Side-chain replacements in a minibinder against a CN hydrolase domain-containing protein

The target is a CN hydrolase domain-containing protein from Rotaria sp. Silwood1.

Target sequence: MNVSLHVGVMICYDREQPESARILMLQGAELILIPNACFLDPIRLAELQVRAFENALVTAMVNYPTPLYNGWSSGYDVDGHLLNTTNNQTGIVMVTFNITRTREYRTTTIFGDAFRRPQRYGDLIRFKKMLDFKATNFYGRNRLF

Starting binder sequence: DDDDEITVILAPGRPRRDDDGRLRDGFREFVIRRVGNRPNPKRITADDDDASQRPYTLHFSDDDDD

Here is the predicted structure of the unmutated complex.
Amino acid sequence: MNVSLHVGVMICYDREQPESARILMLQGAELILIPNACFLDPIRLAELQVRAFENALVTAMVNYPTPLYNGWSSGYDVDGHLLNTTNNQTGIVMVTFNITRTREYRTTTIFGDAFRRPQRYGDLIRFKKMLDFKATNFYGRNRLF
Amino acid sequence: DDDDEITVILAPGRPRRDDDGRLRDGFREFVIRRVGNRPNPKRITADDDDASQRPYTLHFSDDDDD
């Protein structure tokens, strides 16, 4: 039997912006992979959890352990419960989820496909002229609109 | 027999440094497999710029992998 899995990837700042995960969800992502290289604190871990919860998809993040950063490679299921984590330790962790459950959840939850109105999201890209979106990101790289 | 489980292996990989010793944005490889089928893991690297705009589709089949 053939099984397809739709997988998104978020890197760099993109994982900090809720719009990034939402775009992947709307494009059909069932799993988002997040390679990370930063110090994780409780709010950043909560972001990972909430991205899974609010988009009814699985998130899986890998981070460098000490001494480079602080580990906490983690995965969250479609309802936001923790699947697995390295905690603050070195190591490899395996995140396992059920794709049939994922798909059923997305059809029944208020956070899933059936209850969204993507047609109303156009205002996310219609912003007022007076807002000044800078070309330079946190790392000093130029970004253009 | 319910073989609809997917496992993602989260391994940070070796840090990579440039010739100046600076830590590069890491090449990270995710290994994804369907539990209970033939061993046919799929691999995704983290440096694909298009990944943030649309998902990859991974196919797990019994007999016909390329």

All structures and effects on binding described here are computed predictions, not experimental observations.

Step 1 applies R28F/I32M/P55E/Y56Q to the starting binder, the initial baseline, and the variant ranks lower. Binder F28 still lies against target P35, V62 and Y64, but cannot make the arginine's hydrogen bonds to Y64 and the N36 backbone. On another binder strand, E55 loosens contact with target H6, V7 and Q27, and Q56 leaves target V9. These losses may outweigh the new contact of binder M32 with target L33.

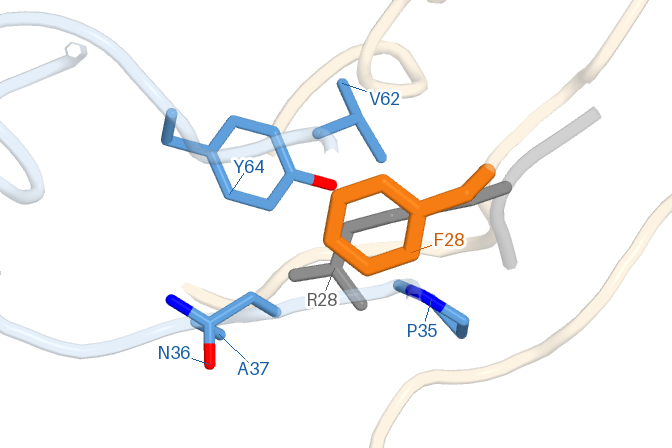
R28F is shown near target P35, N36, V62 and Y64, with the old side chain gray, the new one orange and target residues blue. Only one of the repeated predictions is pictured each time, with dashes for its possible hydrogen bonds; the text follows the consensus of the predictions, so the two can differ.

In step 2, E5D/T7A/P15N/D25E is predicted to be neutral and is not retained. Binder A7 loses the hydrogen bond to target T96, and N15 loses contact with target Y64. Binder D5 and E25 gain hydrogen bonds to target N98 and Y69, respectively, so the changes may offset one another.

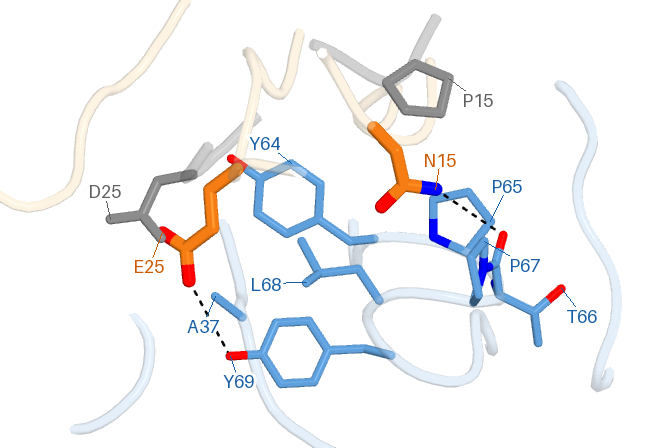
D25E and P15N are shown near target Y64, L68 and Y69, with the old binder superposed on the new pose.

Step 3, D4N/E5Y/L10I/F60V, is expected to give a weaker binder. Binder N4 keeps its hydrogen bonds and Y5 spreads across target T96, F97 and N98. However, I10 no longer reaches target S73, S74 or V95, and the small V60 loses target L5. Reduced hydrophobic contact is a possible cause, though no replacement is isolated.

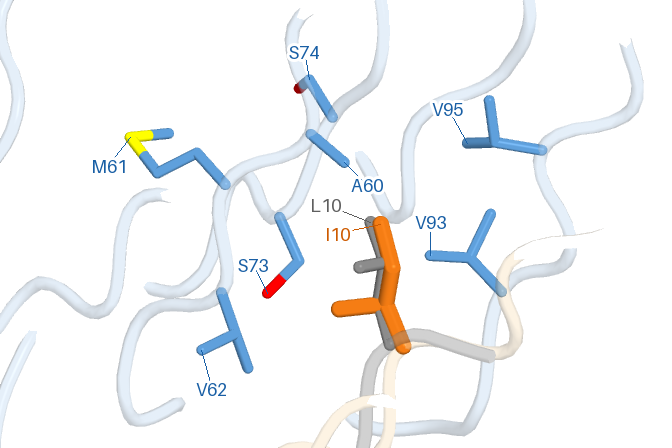
L10I is shown among target A60, V62, S73, S74, V93 and V95.

With D4Y/E5Q/T57I, step 4 ranks lower. In the baseline, binder D4 hydrogen-bonds to target T100 and binder T57 to target H6, a bond that an isoleucine side chain cannot form. The variant's placement on the target is too uncertain for its contacts to explain the result.

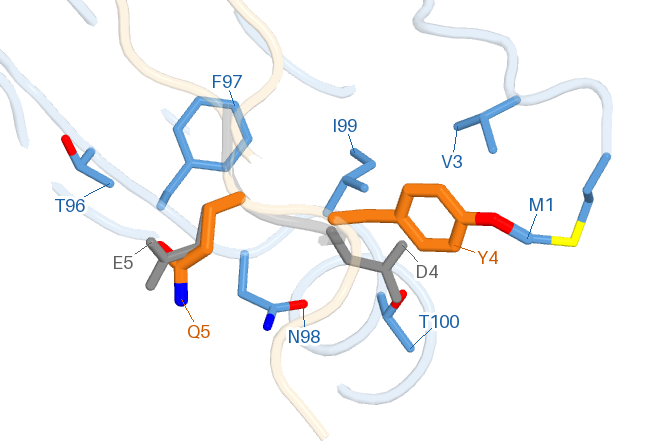
D4Y and E5Q are shown with target residues including T96, N98, I99 and T100.

Step 5 introduces T7V/A51P/F60L, which is predicted to be tolerated but leaves the baseline unchanged. Binder V7 keeps target M94 while giving up the T96 hydrogen bond, which again appears dispensable. Binder L60 preserves both backbone pairing with target V3 and contact with target L5, suggesting that an aromatic ring is unnecessary there. Binder P51 makes no lasting contact.

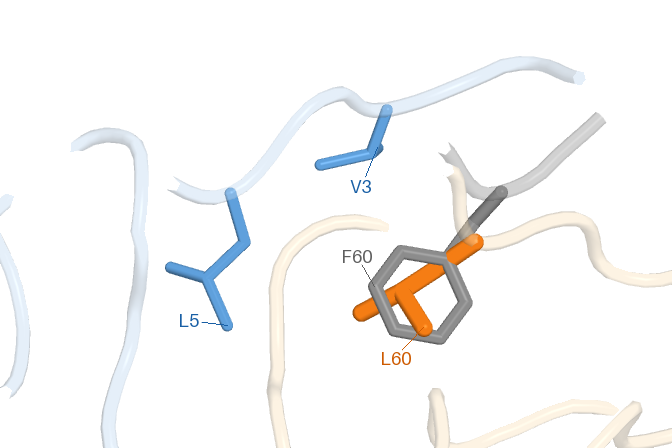
F60L is shown beside target V3 and L5.

The step 6 variant, L23F/F30L/Y56K, is expected to be a weaker binder. Binder F30 spans target L33, P35 and V62, whereas L30 reaches only L33, and the neighboring binder R28 loses its hydrogen bonds. The ring may therefore help organize this patch. Binder F23 also shifts from target Y69 to L68, and K56 loses target V9.

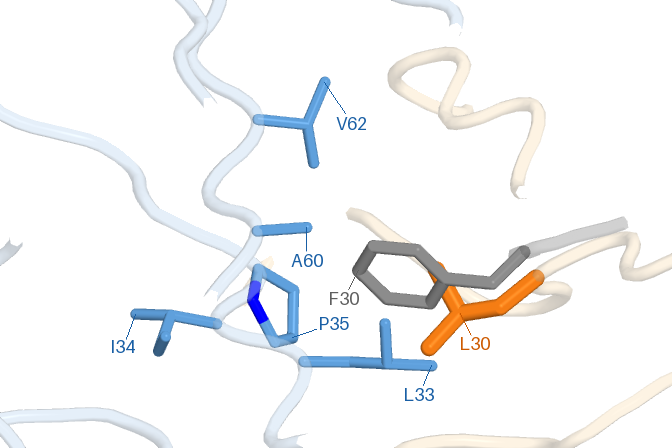
F30L is shown against target L33, P35 and V62.

L10A/A51V/F60W, in step 7, ranks level with the baseline and is set aside. Binder A10 gives up most of the leucine's hydrophobic contacts, keeping target V62 and the backbone bond to target V93. The larger W60 covers target V3 as well as L5, while V51 only grazes target I11. Either the leucine contributes little or other gains compensate for it.

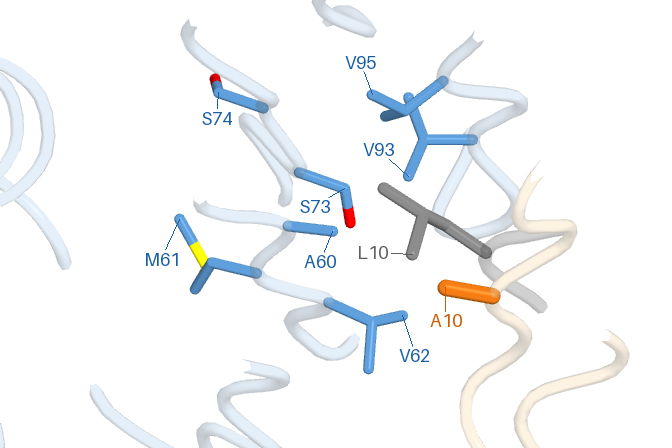
L10A is shown near target A60, V62, V93 and V95.

In step 8, E5L/L10A/F27P ranks higher and becomes the baseline. Binder L5 lies across target T96 and N98, where glutamate touched only T96. Binder A10 again keeps V62 and V93 of the target, and the nearby binder P12 gains a backbone hydrogen bond to target Y64. Binder P27 has no stable contact but may stiffen its loop. The individual contributions cannot be separated.

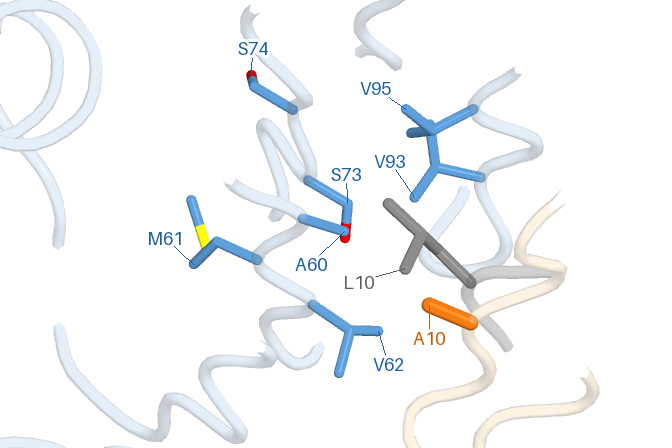
L10A is shown with target V62, V93 and the surrounding residues.

Step 9, V8L/L23K/R34K, is predicted to be deleterious. Binder L8 adds target A60 and V95 to its contact with L31, and K34 stays against target V3. Binder K23 loses the leucine's current contact with target L68, and the bond from binder P12 to target Y64 disappears. These losses may contribute, as may leucine's lower preference for strands compared with valine.

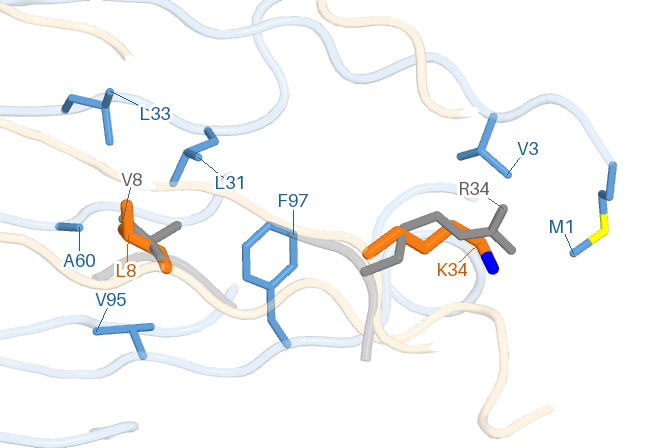
V8L and R34K are shown near target V3, L31, A60 and V95.

For step 10, V8R/A11R/P55A/D62M is predicted to be severely damaging. No reliable complex emerges, so the new contacts are unknown. Binder V8 normally faces the hydrophobic target L31, where burying an arginine would plausibly be costly. M62 also lacks the aspartate side chain of a residue that was hydrogen-bonded to the target M1 backbone.

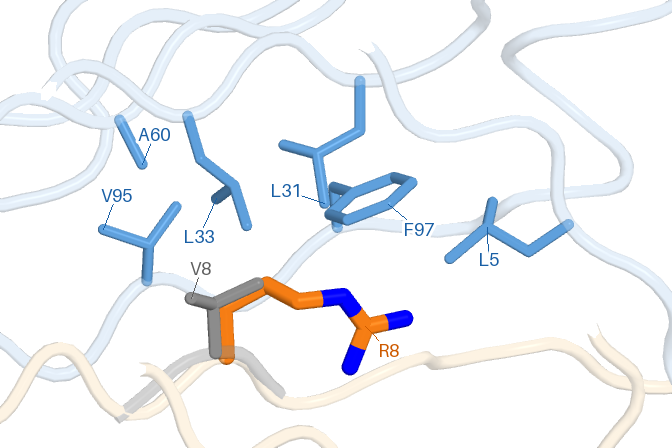
V8R is shown near target L31, L33, V95 and F97.

Step 11 makes R14Y/D25E/Y56S/L58A and ranks lower. Binder S56 and A58 lose their backbone hydrogen bonds to target V7 and L5, respectively, along with the hydrophobic contacts of the larger residues. This suggests that shrinking both side chains loosens the strand pairing. In the binder's loops, Y14 makes no stable contact and E25 loses target A37.

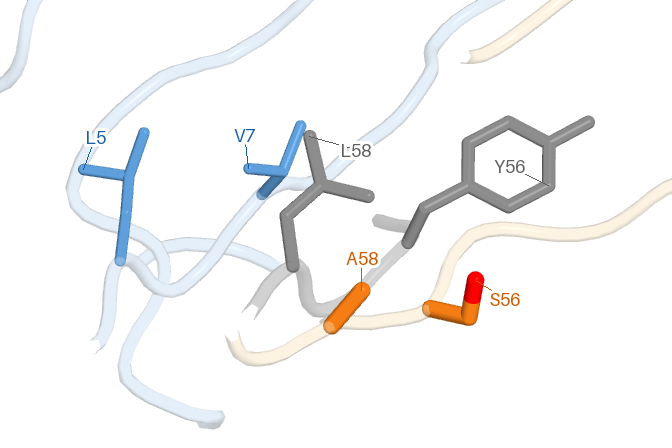
Y56S and L58A are shown beside target L5 and V7, with the old binder superposed on the new pose.

D25Y/S52P/Q53E is predicted to be neutral in step 12 and is not carried forward. Binder Y25 trades target A37 for L68 while keeping Y64, and P52 settles against target V9. Binder E53, like the glutamine, only brushes target L24 and Q27, so this polar exchange apparently changes little.

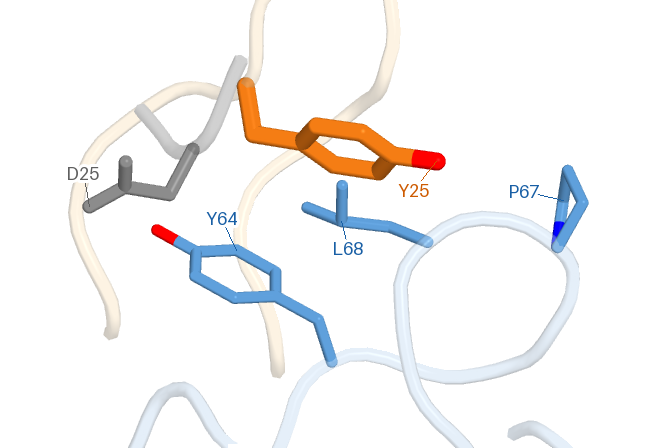
D25Y is shown near target Y64, P67 and L68, with the old binder superposed on the new pose.

Step 13, I6M/A10R/D62N, is expected to yield a weaker binder. Binder M6 keeps target F97 and I99 and adds V3, but R10 loses the backbone bond to target V93, and binder P12 comes away from target V62 and Y64. A long, charged side chain probably fits this largely nonpolar site poorly. Binder N62 also loses the hydrogen bond to target M1.

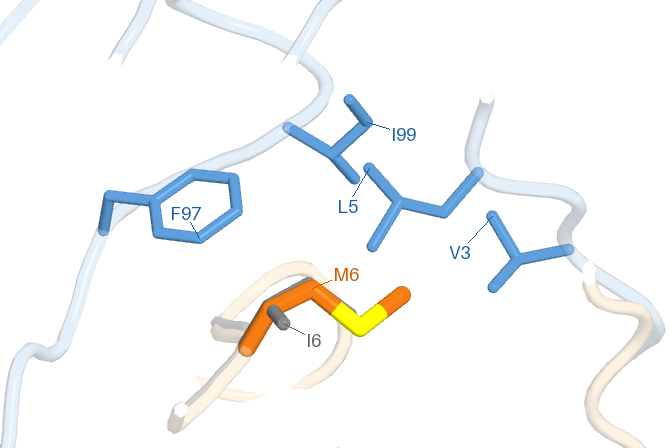
I6M is shown among target V3, L5, F97 and I99.

In step 14, D1Y/L5E/T7Y/I44M ranks far lower. Reverting binder position 5 to glutamate removes its contact with target N98. Binder Y7 rests on target M94 and T96 without the threonine's hydrogen bond, M44 keeps target V7 and L33, and Y1 remains peripheral. These modest changes do not account for so large a decline.

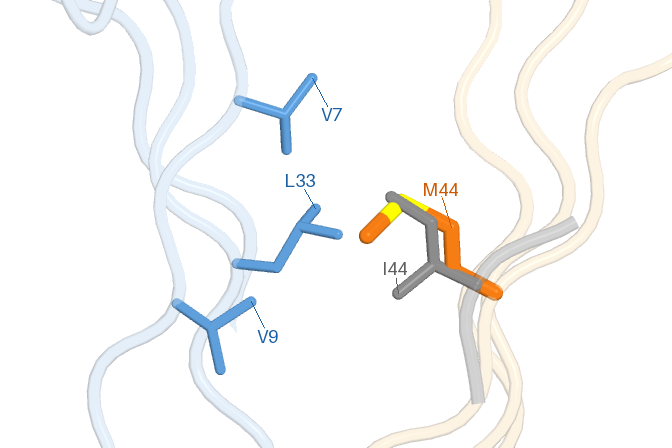
I44M is shown beside target V7, V9 and L33.

Step 15 is the single replacement Q53L, which is predicted to be beneficial and gives the new baseline. The glutamine made only glancing contact with target I23, L24 and Q27. Leucine nestles against target M10, S20 and L24, and its backbone hydrogen-bonds to target V9. The gain belongs to this replacement, probably because a nonpolar side chain fills the space beside the target helix and extends the strand pairing.

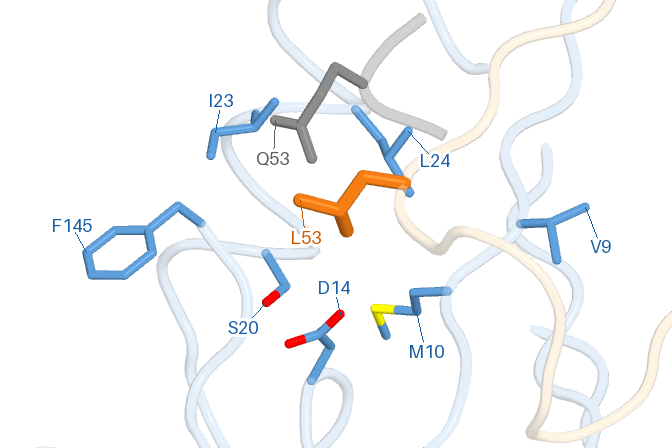
Q53L is shown among target V9, M10, S20, I23 and L24.

F30V/R54K/F60Q, in step 16, is expected to give a much weaker binder. Binder V30 still touches target L33, P35 and V62, though with less surface than a ring offers. Binder K54 loses backbone pairing with target V9, and the polar Q60 loses target L5 despite a new hydrogen bond to N2. Weakening several hydrophobic and backbone contacts together may explain the size of the effect.

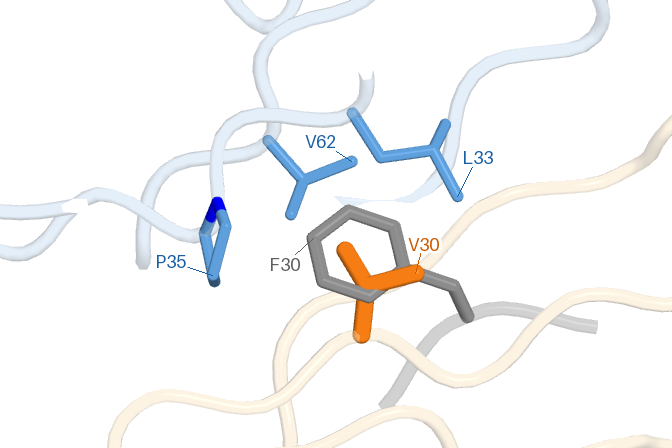
F30V is shown against target L33, P35 and V62, with the old binder superposed on the new pose.

Step 17 introduces A11I/D25P/Y56H/S61P, which is predicted to be advantageous and is adopted as the baseline. Binder I11 keeps target I92, and P25 keeps target A37 and Y64. Binder H56 retains backbone pairing with target V7 but loses V9, so the same loss in earlier steps need not have caused their declines. Binder P61 gives up a hydrogen bond to target N2. The contacts do not explain the gain, although a strand-favoring isoleucine and rigid loop prolines may steady the binder.

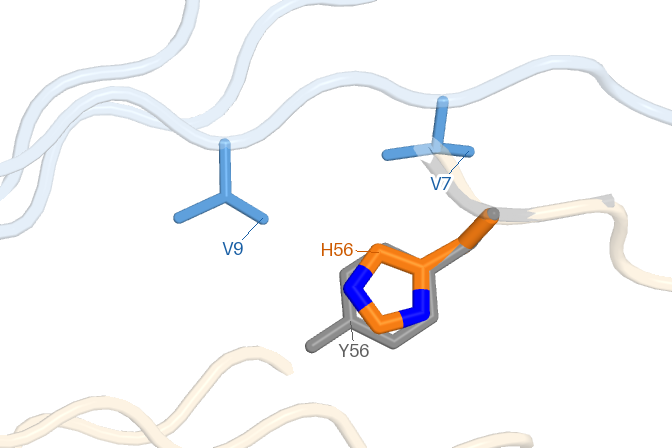
Y56H is shown beside target V7 and V9.

The step 18 variant, V8I/R14K/R34Q/F60I, ranks lower. Binder I8 adds contact with target V95 and F97, and I60 keeps target L5. Binder Q34, however, loses the arginine's hydrogen bond to the target M1 backbone and most of its contact with V3, while K14 drifts from target Y64. The shorter reach at position 34 may contribute, and extra bulk at position 8 again brings no overall gain.

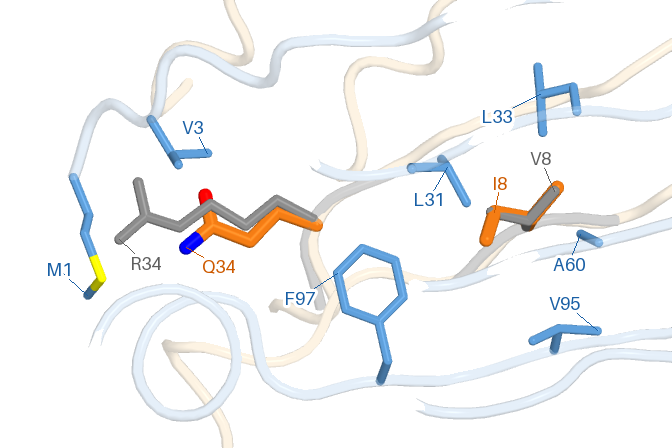
V8I and R34Q are shown near target M1, V3, L31, V95 and F97.

In step 19, P55R alone is predicted to be neutral, and the baseline stands. Binder R55 hydrogen-bonds to target Q27, which the proline only skimmed. Meanwhile binder L53 loses its backbone bond to target V9 and binder S52 leaves target I11, plausibly cancelling the benefit.

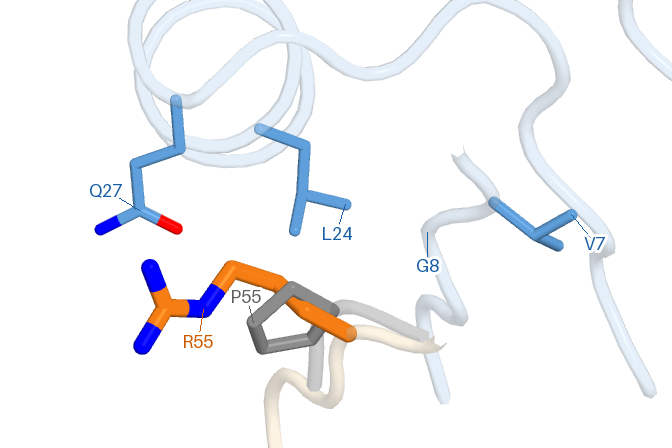
P55R is shown near target V7, G8, L24 and Q27.

The best design is the step 17 variant, which carries E5L/L10A/A11I/D25P/F27P/Q53L/Y56H/S61P and ranks far higher than the start, with a confidently predicted interface.

Final binder sequence: DDDDLITVIAIPGRPRRDDDGRLRPGPREFVIRRVGNRPNPKRITADDDDASLRPHTLHFPDDDDD

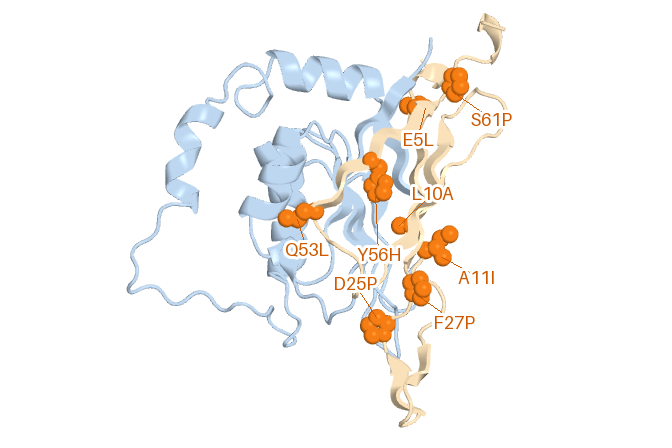
The final complex is shown with the target pale blue, the binder pale orange and side chains that differ from the start as orange spheres.

The predictions favor a binder that pairs its backbone with two target strands: binder positions 4 to 10 along target I99 to V93, and positions 53 to 60 along target V9 to V3. On the first, they favor leucine at 5, isoleucine at 6 against target F97 and I99, valine at 8 against L31, and room for as little as alanine at 10. On the second, they favor leucine at 58 and phenylalanine, leucine or tryptophan at 60 over target L5. The clearest single preference is leucine at 53, against target M10, S20 and L24.

Between these strands, the favored designs keep binder F30 over target L33, P35 and V62, binder R28 bonded to the target N36 backbone, and binder prolines beside target Y64, with binder R34 reaching target M1 and V3. The predictions argue against arginine at binder positions 8 and 10, smaller residues at 30 and 58, and a polar residue at 60, although each was tested only alongside other replacements. An added side-chain hydrogen bond is not expected to help when it comes at the cost of backbone pairing.